The target is NimA, a bacterial nitroimidazole reductase of the pyridoxamine 5'-phosphate oxidase superfamily.

Target sequence: MRRKDREMNKEFGLEVIDKSRYGIVSMIDEDNEPYGIPLSIVRDEENLYFHSAMDGRKVKALEKNPNVSVAFIGEVKVPENYTKEELDEIVKDESKAVLLISSVFTTQYESAVVKGKVKLVEDEEEKIKAMRLICEKYTPTKMSYFNMAIKAGLKRTNVYKIEIEEIKAKRKKYDRHGEEMKWGRME

The starting design is an 89-residue minibinder: MRIDFRPVTPDTRLFTVFIQIPEAGGYRRVPAYVSLEDNGDGTWTVYIIARYVKEEELEEIRRLMAEKLKEHYPEAKIVNINLEKRRSQ

The two are predicted to dock like this:
């Protein structure tokens, strides 16, 4: 049984990508083993970009099998729906004990999982655009040095693109009254 | 125009906000990357790169961002807000 009432639309999933500090890229390595690593990923429309050294386990894995799943995590928060006094009253009533499991000892979360294929970006203009987007997301205070860094390093890095084929977003969240916000409810 | 200032903690110095910009039939919601730089003397400089925005929208974005930053970082003396837009592709 699946919690379809926690599914969120595509636009929510794209926002999770935009607010995430990294994506967990899951791939199949050259030994046919699962291999998952955190990467700094930026989104431009329906494309994800990241850069990499030109060799290593990741590069070999992606050359053999470009299929990936990328997990992004947005806000994670422990709910604070009850005061200590309210909790002290809840524990006195066994019929309310389920609230401890469902609303106290739980986390609110946002996630997006992307399915796609990784492609090496060959076009120099696209490589520079992708690198600029990555640096703007992760190092916005250093952009005055960007042109020199590109001159010095562009030919020593791989830039990869993932065209989003599918995105599945989920959220578990409670409102101010302690009710779970289901079926995409935003208020 | 609204700016959604979610998941920020007091220690957060690099984050994304979402800007809701009115349009016919509703709004569009776009990201802006925000970074706070501590100048070391009790003052702060803020860098903002807003994506998918129009040039005519920047002045209002700057004004609202300043208001939200004061609300969420009341102890920080912000002396400079650098706002740039990223062109649509």

The binder lays its strands across a largely charged site, which includes the target's helical stretches E15 to K19 and K129 to Y138, the segment V42 to E45, and the loop P140 to K142. All structures and outcomes here are computed predictions, with nothing measured in a lab. Each variant is built on the current lead, initially the starting design, and every swap is in the binder.

## Variant 1: P7Y and L14F

Problem: Binder loop residue P7 has no steady contact, while L14 on strand 2 rests against target Y138 and P140. How does P7Y with L14F rate for binding?

Solution: Neutral, by prediction, so the lead stays. Y7 reaches target E75, and F14 meets target R21, K137 and Y138, with a backbone hydrogen bond to R21. New contacts need not bring a net gain.

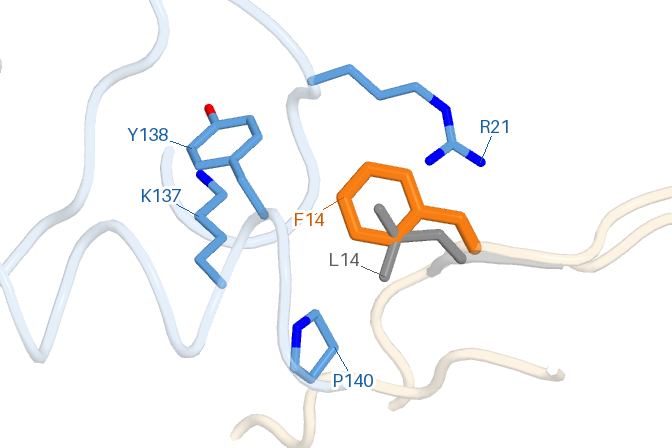
L14F is shown with the old side chain gray, the new one orange, and target R21, K137, Y138 and P140 blue. Each close-up shows one of several predicted models, with close polar atoms joined by dashes; the text follows the consensus of the predictions, so the two can differ.

## Variant 2: Y52I and Q89R

Problem: In the binder's loops, Y52 lies against target E45 and hydrogen-bonds to its backbone, while Q89 grazes target D44 and K129. Which way, if any, would Y52I with Q89R move binding?

Solution: Downward, in the prediction, with no reliable placement of the binder. Isoleucine cannot make tyrosine's hydrogen bond, but either swap could be responsible.

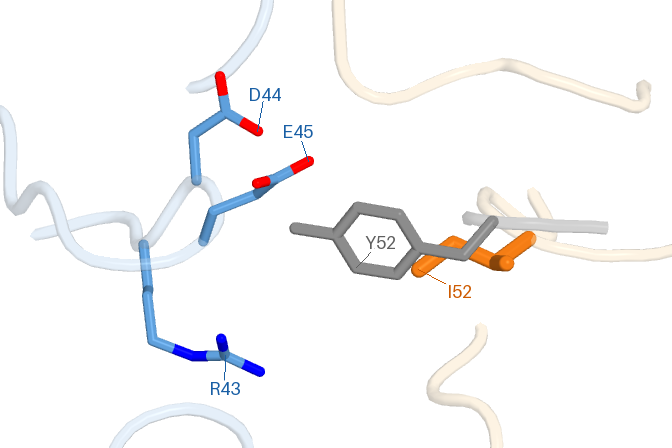
Y52I appears beside target R43, D44 and E45.

## Variant 3: R29H and Y33H

Problem: On binder strand 3, R29 forms a salt bridge with target E15, and Y33 touches target K137. Which binds more strongly, R29H with Y33H or the current lead?

Solution: The lead is predicted to, and the variant's position is uncertain. Histidine, shorter than arginine and mostly uncharged, may forfeit the salt bridge, though the two swaps cannot be separated.

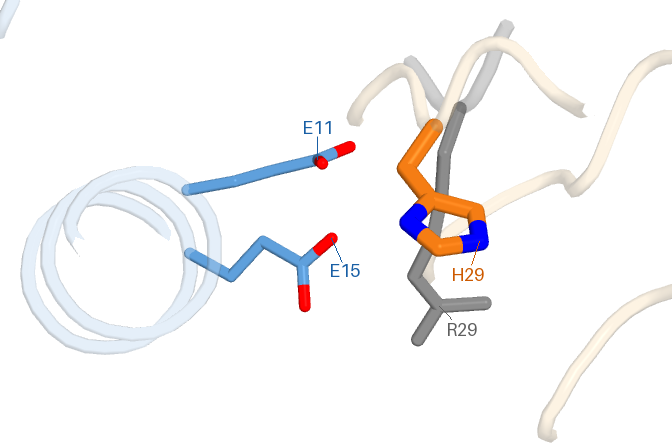
R29H is drawn with target E11 and E15.

## Variant 4: I49R

Problem: I49 on binder strand 4 nestles against target E136 and P140. Is I49R going to bind worse?

Solution: Yes, it is expected to, and no dependable complex emerges. Despite the nearby glutamate, a long charged side chain probably suits this spot less than a compact hydrophobic one.

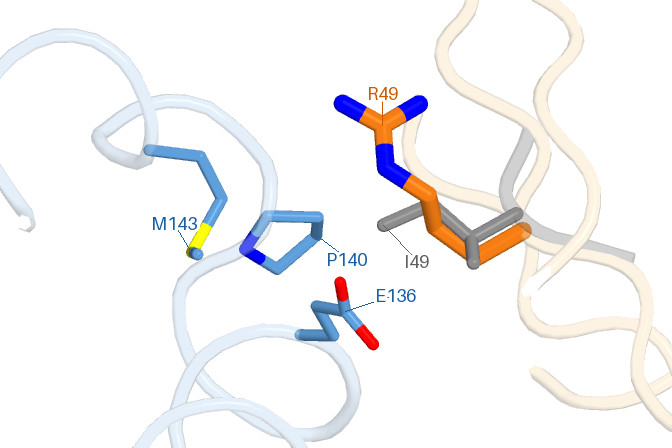
I49R is shown with target E136, P140 and M143.

## Variant 5: F18K

Problem: F18 on binder strand 2 covers target E15, D18 and K19. Is binding better after F18K, or not?

Solution: It is predicted to be worse, with the docking unresolved. The ring probably rests on the carbon portions of these charged residues, a job that lysine may do poorly, especially beside target K19.

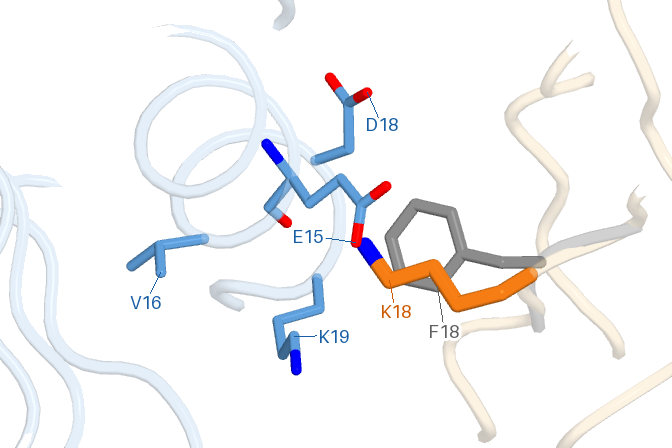
F18K, laid onto the earlier design's pose, appears with target E15, V16, D18 and K19.

## Variant 6: Y52F and R86Q

Problem: Binder Y52 hydrogen-bonds to the target's E45 backbone, and loop residue R86 pairs with target E136 near the like-charged target R132. Would Y52F with R86Q disrupt binding?

Solution: Yes, modelled binding weakens, and the contacts cannot be read reliably. A hydroxyl and a charge disappear together, so neither takes the blame alone.

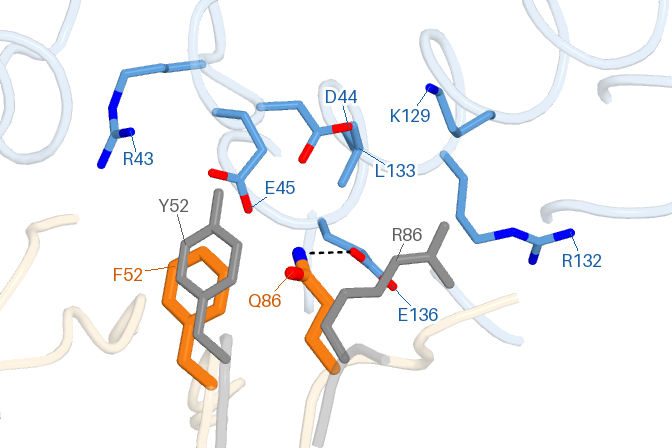
R86Q and Y52F are shown with target R43 to E45, K129, R132, L133 and E136.

## Variant 7: S35G

Problem: S35 on binder strand 3 sits against target P140. How would you rate S35G?

Solution: Beneficial, by prediction, and it becomes the current lead. G35 only brushes target P140 and T141, but binder Y33 gains contact with target E136, and binder Y47 with target P140. Removing the side chain may let the sheet settle closer.

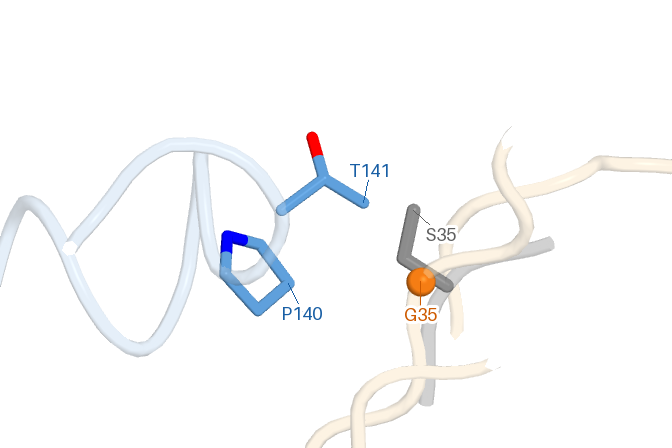
S35G appears beside target P140 and T141.

## Variant 8: G35Y and R86Q

Problem: Binder G35 skims target P140 and T141, while binder R86 touches target L133 and pairs with E136. Where would G35Y with R86Q move binding?

Solution: Sharply downward, in the prediction, leaving no trustworthy arrangement. Tyrosine plausibly crowds the target loop, although R86Q may contribute.

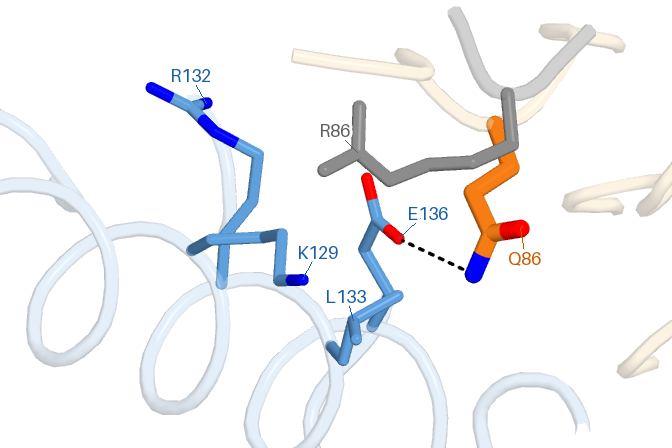
R86Q is drawn with target K129, R132, L133 and E136.

## Variant 9: R6P and R87A

Problem: In the binder's loops, R6 lies near the like-charged target K173, and R87 has no steady partner. How does R6P with R87A rank against the current lead?

Solution: The variant is predicted to bind far more strongly, and both swaps carry forward. P6 grazes target E75, and binder P7 now rests against it, although binder I49 leaves target P140 and binder R86 leaves target L133. Less repulsion or a stiffer loop could explain the gain, but neither swap is tested alone.

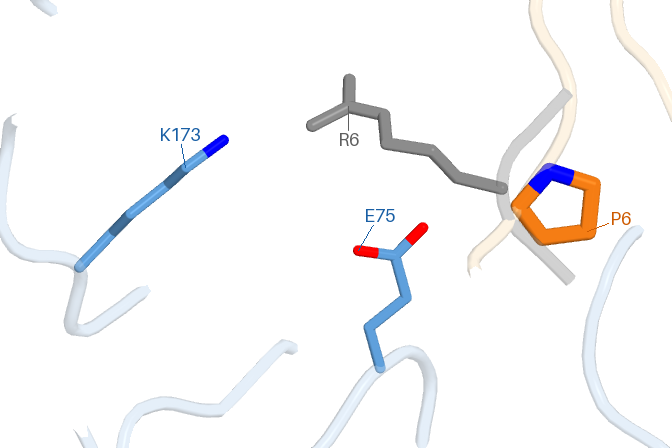
R6P is shown with target E75 and K173.

## Variant 10: L14G

Problem: Binder L14 now touches target R21, Y138 and P140. Will L14G bind worse?

Solution: No, predicted binding is about equal, and the lead stays. G14 scarcely reaches target R21, while binder I49 regains target P140, perhaps compensating.

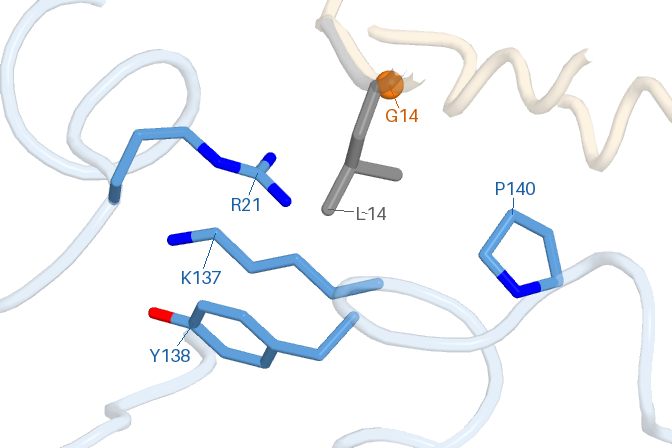
L14G appears with target R21, K137, Y138 and P140.

## Variant 11: R51W

Problem: R51 on binder strand 4 hydrogen-bonds to the target's R43 backbone and forms a salt bridge with target D44. Is binding better after R51W?

Solution: No, it is computed to be far worse. W51 lies against target V42, D44 and L133, and binder Y33 loses target E136. Bulk apparently cannot replace arginine's polar links.

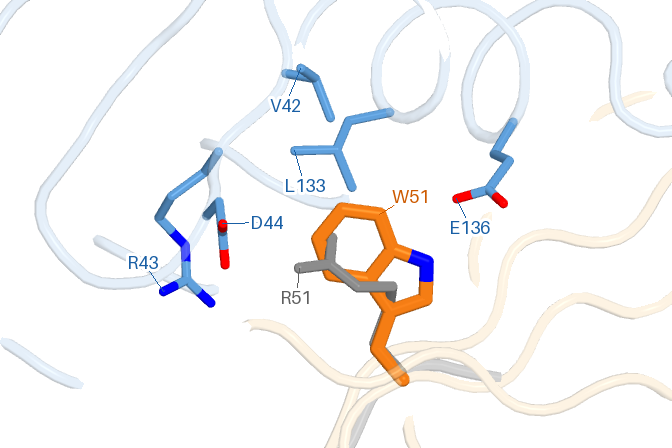
R51W is drawn with target V42, R43, D44, L133 and E136.

## Variant 12: Y33F

Problem: Binder Y33 leans on target E136 and K137. Would Y33F disrupt binding?

Solution: No, modelled binding looks undisturbed, and the lead stays. F33 keeps the same partners, suggesting that the hydroxyl is dispensable.

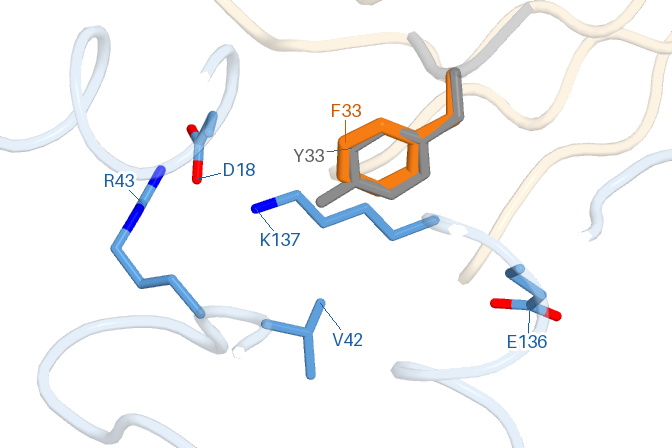
Y33F is shown with target D18, V42, R43, E136 and K137.

## Variant 13: R29N

Problem: Binder R29 holds its salt bridge with target E15. How does R29N rate?

Solution: Harmful, by prediction. N29 hydrogen-bonds to target E15, and a salt bridge between binder E37 and target K142 also disappears. A short neutral amide seems a poor substitute for the charge pair.

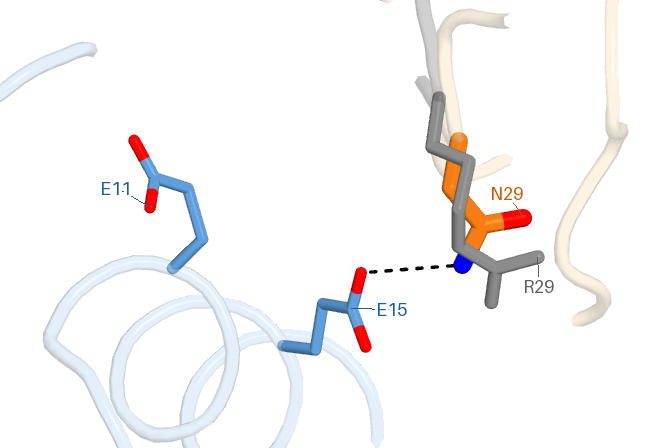
R29N appears beside target E11 and E15.

## Variant 14: F18L

Problem: Binder F18 still covers target E15, D18 and K19. In what direction, if any, would F18L move binding?

Solution: Predicted binding stays put, as does the lead. L18 retains target E15 and K19, and binder I49 picks up target P140. Set beside F18K, this suggests that hydrophobicity matters more here than aromaticity.

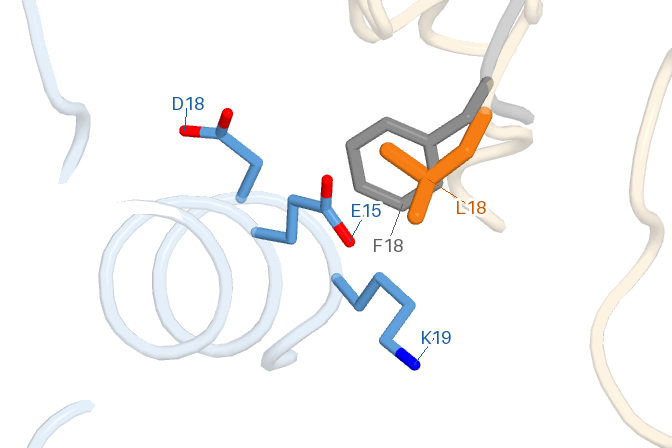
F18L is drawn with target E15, D18 and K19.

## Variant 15: Y47V

Problem: Y47 on binder strand 4 contacts target P140 and T141. Which binds more strongly, Y47V or the current lead?

Solution: Neither; they are modelled as equivalent, so Y47 stays. Valine reaches the same residues, so the large ring appears unnecessary.

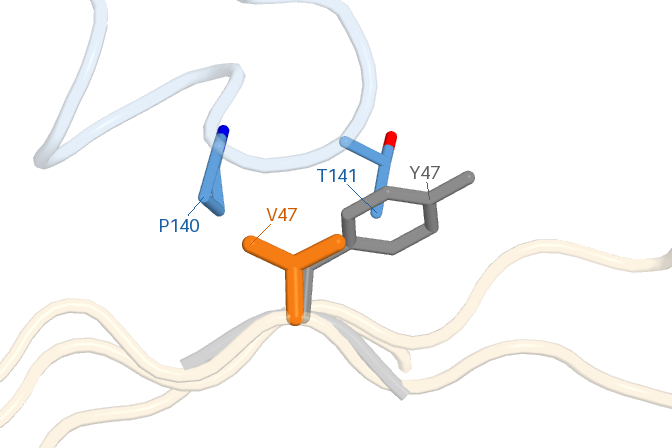
Y47V is shown beside target P140 and T141.

## Variant 16: R86S

Problem: Binder R86 lies against target E136 and forms a salt bridge with it. Is R86S going to bind worse?

Solution: No, it is predicted to bind better and becomes the current lead. S86 and the binder's A87 backbone both hydrogen-bond to target E136. Binder S88 meets target K129, and binder I49 regains target P140. The smaller residue may let the tail lie closer, outweighing the lost salt bridge.

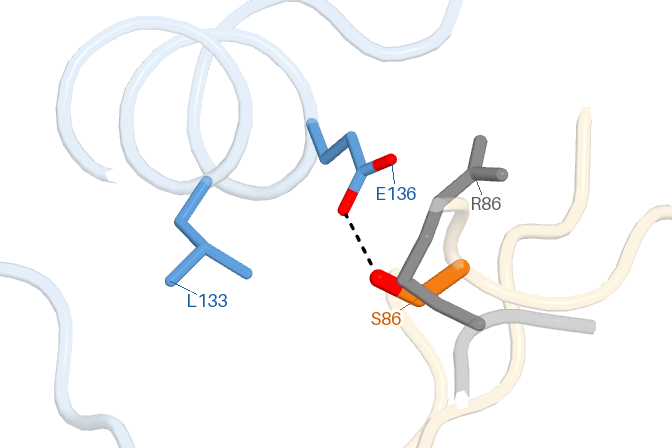
R86S appears with target L133 and E136.

## Variant 17: F15E and R51L

Problem: F15 on binder strand 2 grazes target R21. Binder R51 links to the target's R43 backbone and D44, and touches its L133. Is binding better after F15E with R51L?

Solution: No, the prediction is far worse. Neither new residue holds a steady contact, binder P7 leaves target E75, and binder Y52 loses a hydrogen bond to target D44. Losing arginine fits the R51W result, but a new charge at position 15 could also unsettle the fold.

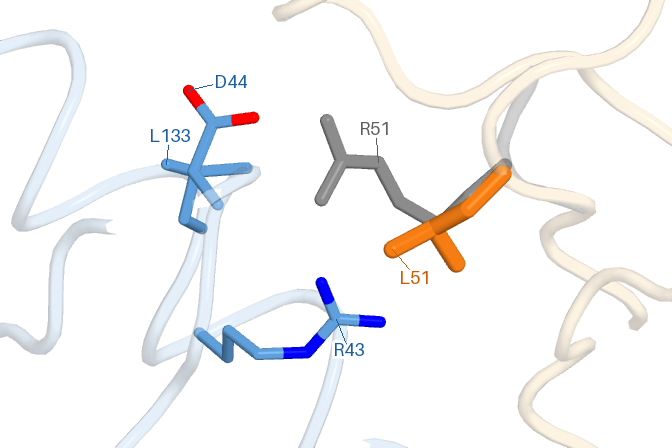
R51L is drawn with target R43, D44 and L133.

## What the target wants

The best design is variant 16, which carries R6P, S35G, R86S and R87A and is predicted to bind far better than the start.

Final sequence: MRIDFPPVTPDTRLFTVFIQIPEAGGYRRVPAYVGLEDNGDGTWTVYIIARYVKEEELEEIRRLMAEKLKEHYPEAKIVNINLEKSASQ

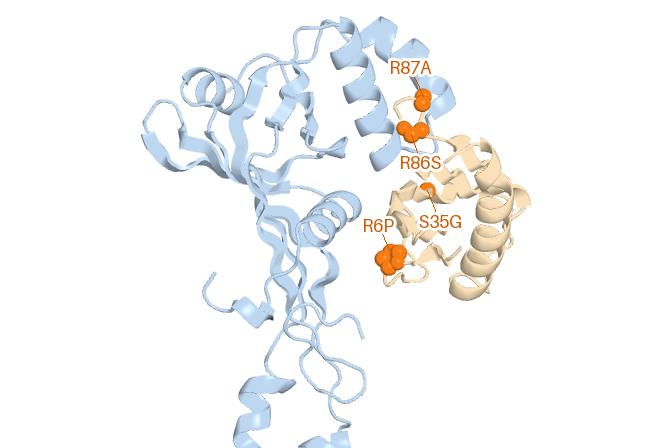
The final complex shows the target in pale blue and the binder in pale orange, with side chains that differ from the start as orange spheres.

The predictions favor arginine at binder position 51, facing target D44 and the R43 backbone, and at 29, facing target E15. They favor hydrophobic packing elsewhere on the sheet: phenylalanine or leucine at 18, isoleucine at 49, and tyrosine or phenylalanine at 33. Binder Y52 looks worth keeping for its hydrogen bonds, though it is only changed in paired swaps.

Small residues are favored at binder 35, where glycine faces target P140, and at 86, where serine meets target E136. R6P and R87A are favored as a pair, while binder positions 14 and 47 tolerate the smaller residues tried.

The predictions argue against replacing binder R51 or R29, putting a positive charge at 18 or 49 and, less certainly, adding bulk at 35.